The target sequence, a DUF3800 domain-containing protein from a Candidatus Woesearchaeota archaeon: MAGKAYLGIDESNHGRFPEIYVGVYSQFPQDIKESTEILPKRRNNGNVFSELGGRQFKHLLIPEDYKIIYGPHNIRLIAYSELIAGFSGENVGDLERVILERVIIDGPLREEDLRKLRQFVSSTPHINSDAQNDTKFEIVNLADRVANLLHRYYTSSKSDSSLYVPYLITPDLRKYDKLLVK

The starting binder, a 72-residue minibinder: SEIIRLLAYLYAIKGPMSPQDLALRFGVELSDEDVEEIERIGESFSDEERRELRKERRKILKAFVKAARERQ

Predicted complex (target, then binder):
């Protein structure tokens, strides 16, 4: 039986550049169970790794120039596509690969945006994109916390500049020519 | 070349991305000599010229992306 994996996506949206999109990758089914209570937004003075508890993450830094080139809607699709493509099926403990089954995104996608996103991803996970998913699903709540920690890290003059670089996605934007604005 | 000139304009504006970062994301290879030329040209603009270039930032950035695509 193939193992199952899950991806939660959120971003830092406080109007500061670079914007940070975060994907948290998990094999824990409880991370995608809708909470009966509103999940709190916790503040943490630690680092990203202390929050992850056996999960992995990747992130993108979105400078203002990307939004000029692609526009605010299409840059979200680029970030989501890169995070979905960033999933690796490695670490299979049996003969079958781990597959990405479900993606949960904070913030709604219009039907046309979802259709565009599907053009850039090779896998076919179920995608749940809705407002306030960061208060409903632990995996997205964690992505929000990681995004806030990374924002503080990348804006701090005292941070170790290399600590999270191995987890940074640097996209080849040639892939997204169809999303260029006029 | 047009790509070098456009990157020099973007350098002069002092936007959030370096010429090397912009080039990398769009598949443009820059030699060390290219980078030096971009910086030399970009440093040659007066304060008034830089202000005029900032008004055109969107157009210059789009022109760079177009030139990068045509090179491929």
């Amino acid at each position: 039986m193939a193992g199952k994996a899950y991806l939660g996506i959120d971003e830092s949206n406080h109007g500061r550049f670079p914007e940070i999109y975060v994907g948290v990758y998990s094999q824990f089914p409880q991370d995608i169970k809708e909470s009966t209570e509103i999940l709190p937004k916790r503040r943490n003075n630690g680092n990203v790794f202390s929050e992850l508890g056996g999960r992995q993450f990747k992130h993108l830094l979105i400078p203002e120039d990307y939004k000029i080139i692609y526009g605010p809607h299409n840059i979200r699709l680029i970030a989501y596509s890169e995070l979905i493509a960033g999933f690796s099926g490695e670490n299979v403990g049996d003969l079958e690969r781990v597959i990405l089954e479900r993606v949960i995104i904070d913030g709604p996608l219009r039907e046309e945006d979802l259709r565009k996103l599907r053009q850039f991803v090779s896998s076919t996970p179920h995608i749940n994109s809705d407002a306030q998913n960061d208060t409903k699903f632990e995996i997205v709540n964690l992505a929000d916390r990681v995004a806030n920690l990374l924002h503080r890290y990348y804006t701090s003059s005292k941070s170790d500049s290399s600590l999270y670089v191995p987890y940074l996605i640097t996209p080849d934007l040639r892939k997204y020519d169809k999303l260029l604005v006029k | 070349s047009e790509i070098i000139r456009l990157l020099a304009y973007l350098y002069a504006i002092k936007g959030p991305m370096s010429p090397q970062d912009l080039a990398l994301r769009f598949g443009v290879e820059l030699s060390d000599e290219d980078v030096e030329e971009i910086e030399r040209i970009g440093e040659s603009f007066s304060d008034e010229e830089r202000r005029e270039l900032r008004k055109e930032r969107r157009k210059i950035l789009k022109a760079f992306v177009k030139a990068a695509r045509e090179r491929q």

The site on the target combined a helical stretch from E64 to Y70, where acids sat beside the hydrophobic Y66, I68 and I69, with a patch running from T170 to K182. The binder faced it with its second and fourth helices. Every structure and outcome here was computed, and nothing was measured.

All mutations were on the binder, starting with L24->K and R57->Y. L24 had no regular contact with the target, while R57 formed salt bridges with target E64 and D65. Against the running best, still the starting design, the predicted hold was far looser. The variant could not be placed reliably, and either mutation could have been responsible.

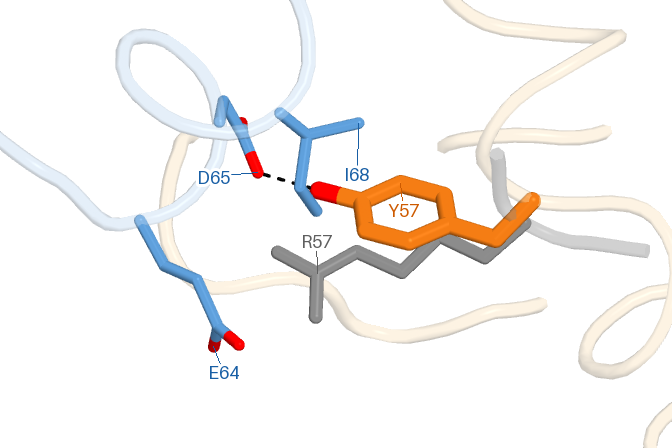
R57->Y near target E64, D65 and I68, with the old side chain gray, the new one orange and target residues blue. Each close-up shows one of several predicted models, with close polar atoms joined by dashes; the description keeps to bonds found in a majority of the models.

The second variant paired R57->Y with R5->E, away from the interface in the first helix. Predicted binding strength shrank sharply, and no dependable complex emerged. Both mutations removed positive charge, which may have mattered against an acidic site.

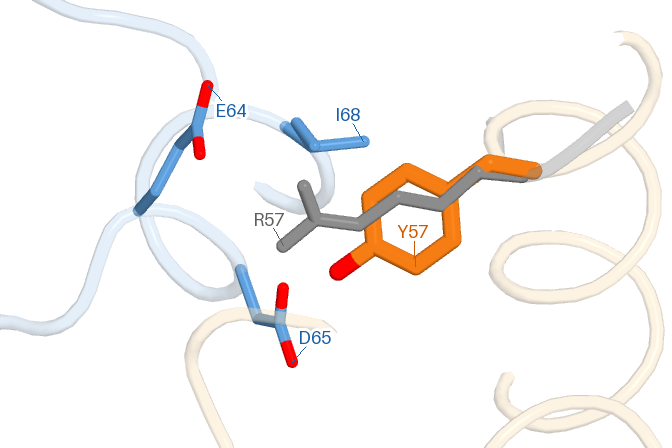
R57->Y beside target E64, D65 and I68.

Next, P19->A, at a position with no lasting target contact, joined L24->K and R57->Y. Computed affinity went down steeply. The binding geometry stayed uncertain, so the alanine had not rescued that pair.

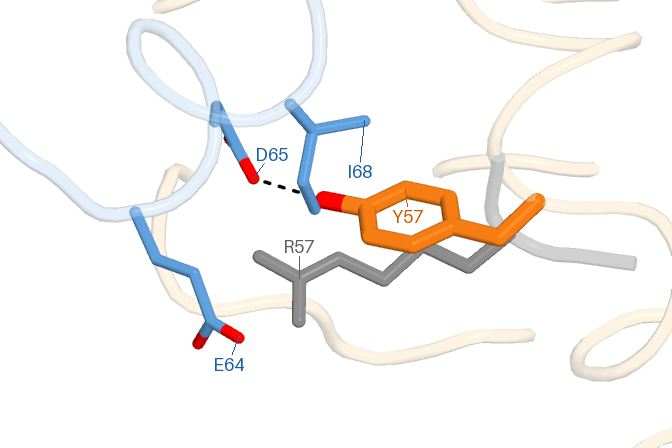
R57->Y with target E64, D65 and I68.

R58->M and L61->E altered the fourth helix, where R58 leaned on target I68 and L61 nestled against target D65, I68 and I69. The variant was predicted to underperform the running best badly and found no convincing fit. A glutamate would plausibly be unwelcome between isoleucines and an aspartate.

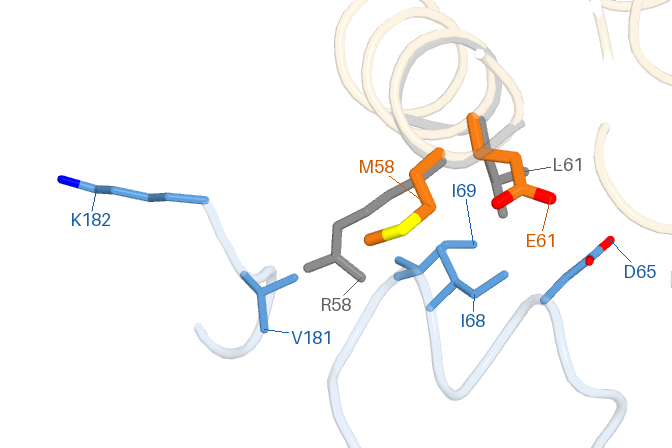
L61->E and R58->M near target D65, I68, I69 and K182.

Q20->L, at another position clear of the target, was added to L24->K and R57->Y. The modelled outcome was a large decline in binding. With the placement again doubtful, the shared pair was suspect, though neither mutation had been tested alone.

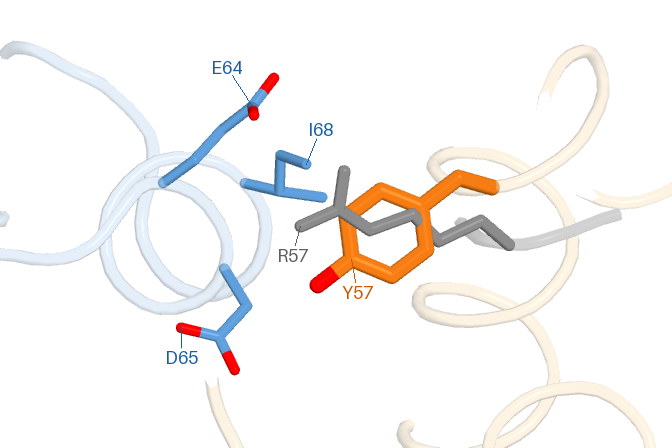
R57->Y alongside target E64, D65 and I68.

F26->L and L61->M changed two hydrophobic residues that both touched target I69, with F26 also reaching target L173. In the predictions, the variant ranked far below the running best and lacked a trustworthy binding mode. Both replacements were hydrophobic too, hinting that shape mattered.

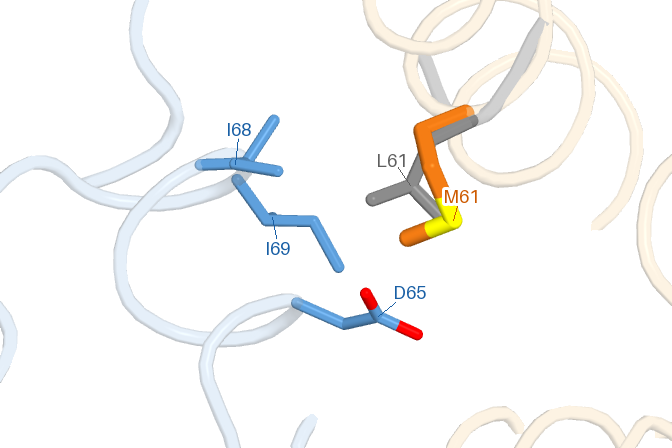
L61->M against target D65, I68 and I69.

R58->F came with V65->A, replacing the arginine beside target I68 and the valine resting on target I69 and L180. The predicted hold was much looser, with no clear docking arrangement. Alanine may have left a gap, though the phenylalanine could equally have been at fault.

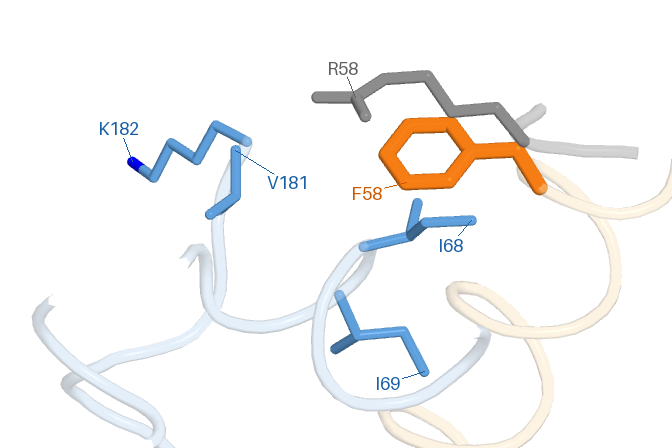
R58->F near target I68, I69, V181 and K182.

F26->M, R57->E and K62->A affected the contact with target I69 and L173, the salt bridges to target E64 and D65, and a hydrogen bond to the target's K182 backbone, respectively. Computed binding strength fell heavily, and the complex was unresolved. Glutamate facing acids probably added repulsion to the other losses.

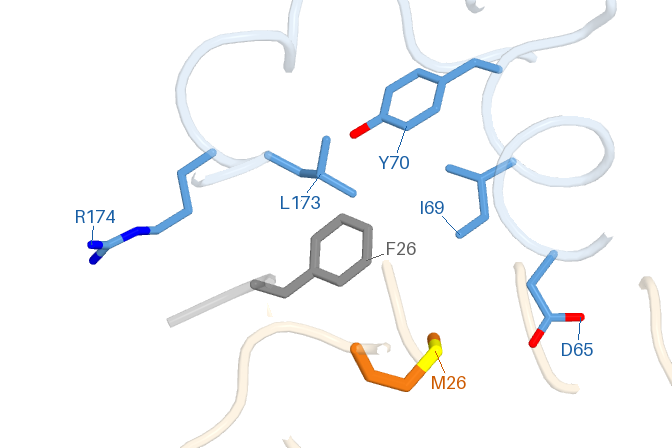
F26->M near target I69, Y70, L173 and R174.

Then came P16->D, F26->A and R69->K. P16 had touched target P63 and D65, F26 had lain over target I69 and L173, and R69 had paired with target D177. Predicted affinity went down, and the binder sat differently. Its D16 lost contact, A26 only grazed target I68, and K69 bridged to target D65 instead. Losing the aromatic ring may have freed the binder to shift.

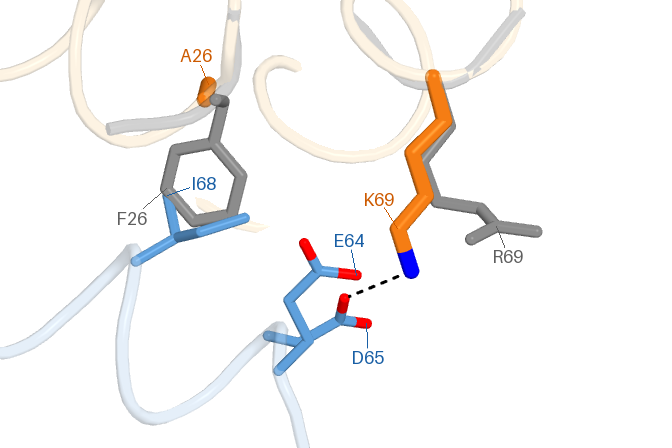
F26->A and R69->K near target E64, D65 and I68, with the old binder overlaid on the new pose.

P16->V and R58->L replaced the residues touching target P63 and D65 and target I68, respectively. The variant was predicted to fall well short of the running best. No credible complex formed to explain why, although every hydrophobic replacement for R58 so far had come in a poorly scoring variant.

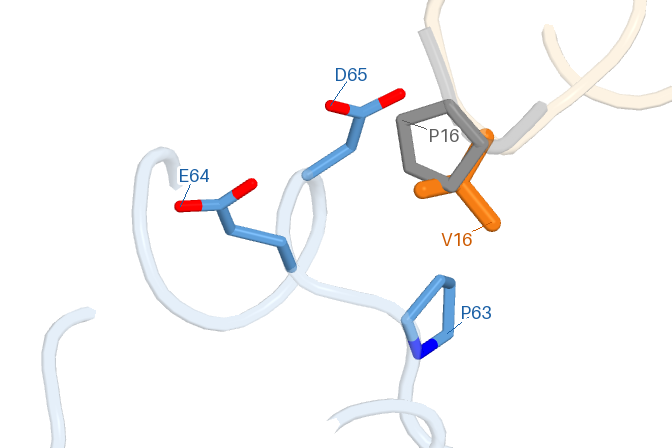
P16->V beside target P63, E64 and D65.

P19->A, V28->I and E39->K changed the second helix, a loop and the third helix, all at positions without persistent target contact. The predicted outcome was a large improvement in binding, and all three were carried into the new running best.

None of the new side chains engaged the target, but the interface adjusted. Binder D21 gained a hydrogen bond to target Y66, R25 reached target P171, and R57 reached target I68. Binder P16 let go of target P63 and D65, and M17 left P63. The mutations may have acted through the fold or overall charge, and none could be credited individually.

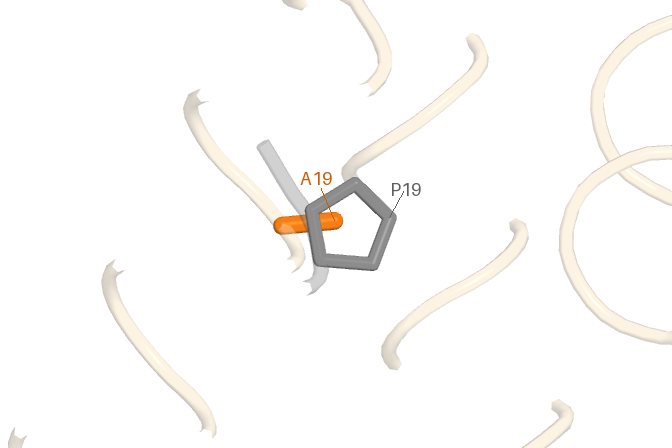
P19->A, with no target residue close enough to draw.

On this background, R57->L and L61->Y replaced the arginine contacting target E64, D65 and I68 and the leucine lying against target D65, I68 and I69. The variant's computed rank was far below the running best, and its position on the target was uncertain. Tyrosine may have been too bulky for the leucine's space.

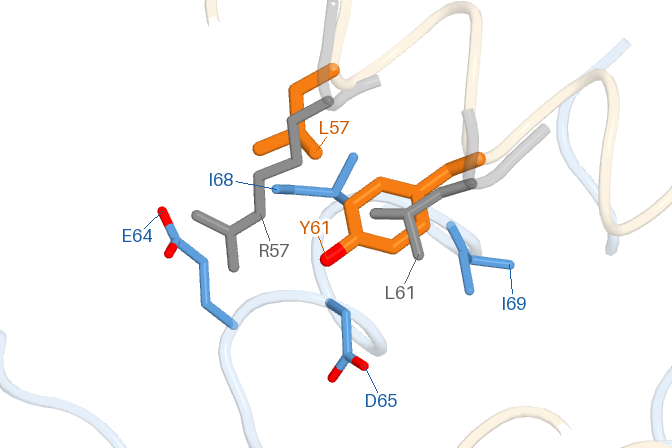
L61->Y and R57->L near target E64, D65, I68 and I69.

R58->F, L61->D and R69->I changed the fourth helix's contacts with target I68 and I69, along with R69's salt bridge to target D177 and its contact with target L180. The modelled hold was far looser, without a reliable fit. Putting an acid against hydrophobic residues and removing D177's partner were both plausible costs.

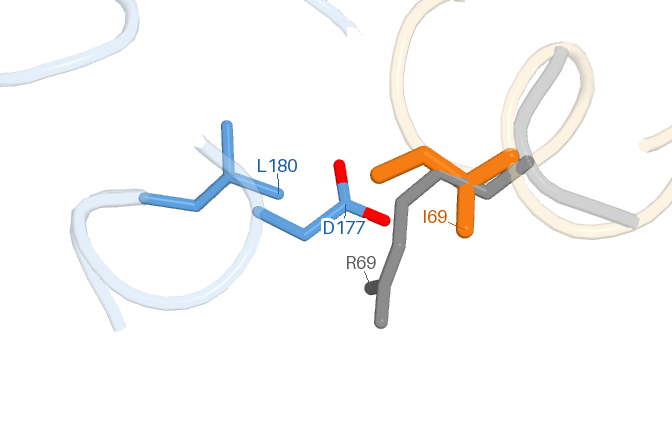
R69->I beside target D177 and L180.

P16->L was combined with R57->Y. P16 was by now clear of the target, while R57 still bridged to target E64 and D65 and touched I68. Predicted binding strength grew, and both mutations entered the running best.

L16 stayed out of contact. Y57 gave up the salt bridges but lay against target I68, a good partner for an aromatic ring, and binder K14 picked up a salt bridge to target E64. Since R57->Y had also appeared in much poorer variants, its value apparently depended on the accompanying mutations.

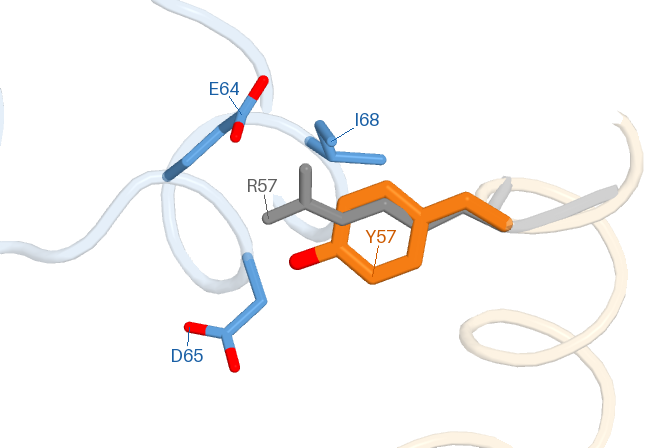
R57->Y next to target E64, D65 and I68.

R25->D, L61->Y and V65->F followed. R25 had stretched across target Y66, T170, P171 and L173, hydrogen bonding to the backbone at T170 and L173, while L61 and V65 flanked target I69. Computed affinity dropped sharply, and no placement was convincing. Aspartate probably lacked arginine's reach, and the new rings may have crowded the interface.

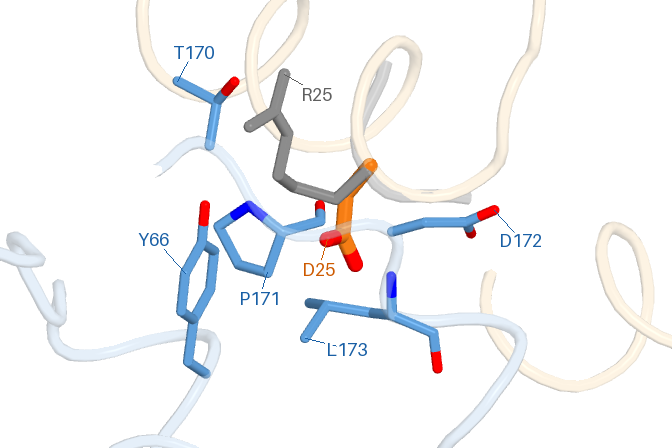
R25->D near target Y66, T170, P171 and L173.

L16->P and M17->P changed residues then outside the interface, while Y57->L replaced the ring on target I68. The variant was predicted to underperform the running best. L57 still touched I68, neither proline engaged the target, and binder K14 and R25 gained contacts with target D65 and T170, respectively. The contacts did not explain the decline, though adjacent prolines might have strained the start of the second helix.

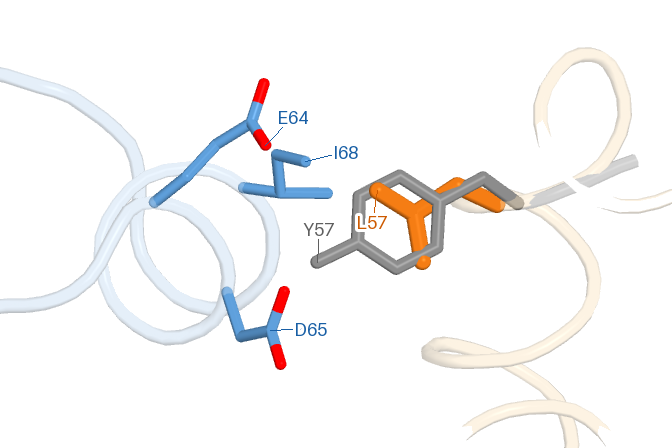
Y57->L beside target E64, D65 and I68.

D21->N, G27->E and Q72->S were tried together. D21 had hydrogen bonded to target Y66, Q72 had done so to target R174, and G27 had just brushed R174. The predicted outcome was a large decline in binding.

E27 formed a salt bridge with R174, and binder K62 reached target V181. However, N21 and S72 lost their contacts, binder L22 left target Y66, and R25 no longer lay against target T170 and P171. The new charge pair apparently could not offset those losses.

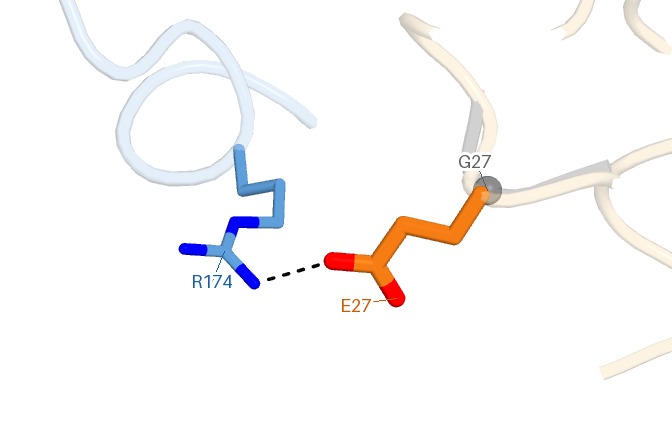
G27->E near target R174, with the old binder overlaid on the new pose.

The best design overall carried P16->L, P19->A, V28->I, E39->K and R57->Y. It was predicted to bind far better than the start, with a confidently modelled interface.

Its sequence: SEIIRLLAYLYAIKGLMSAQDLALRFGIELSDEDVEEIKRIGESFSDEERRELRKEYRKILKAFVKAARERQ

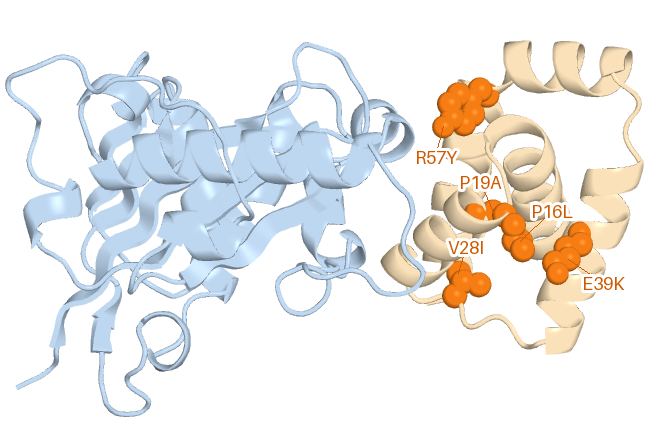
The whole final complex, with the target pale blue, the binder pale orange and side chains that differ from the start as orange spheres.

For this target, the predictions favor a closely fitted hydrophobic center, with binder F26, L61 and V65 around target I69, and R58 beside target I68. Tyrosine at 57 also suits I68, but only in a compatible background. Around target Y66 and the T170 to L173 stretch, they favor a hydrogen-bonding D21, a hydrophobic L22 and the long R25. Polar partners complete the rim: binder K14 for target E64, R69 for target D177, K62 for the target's K182 backbone and Q72 for target R174.

The predictions argue against acids at binder positions 25, 57 and 61, against resizing F26, L61 or V65, and against hydrophobic replacements for R58. Since mutations always came in groups, these are tendencies rather than isolated effects. Positions away from the interface deserve attention too, as the large predicted gain came from side chains with no lasting target contact.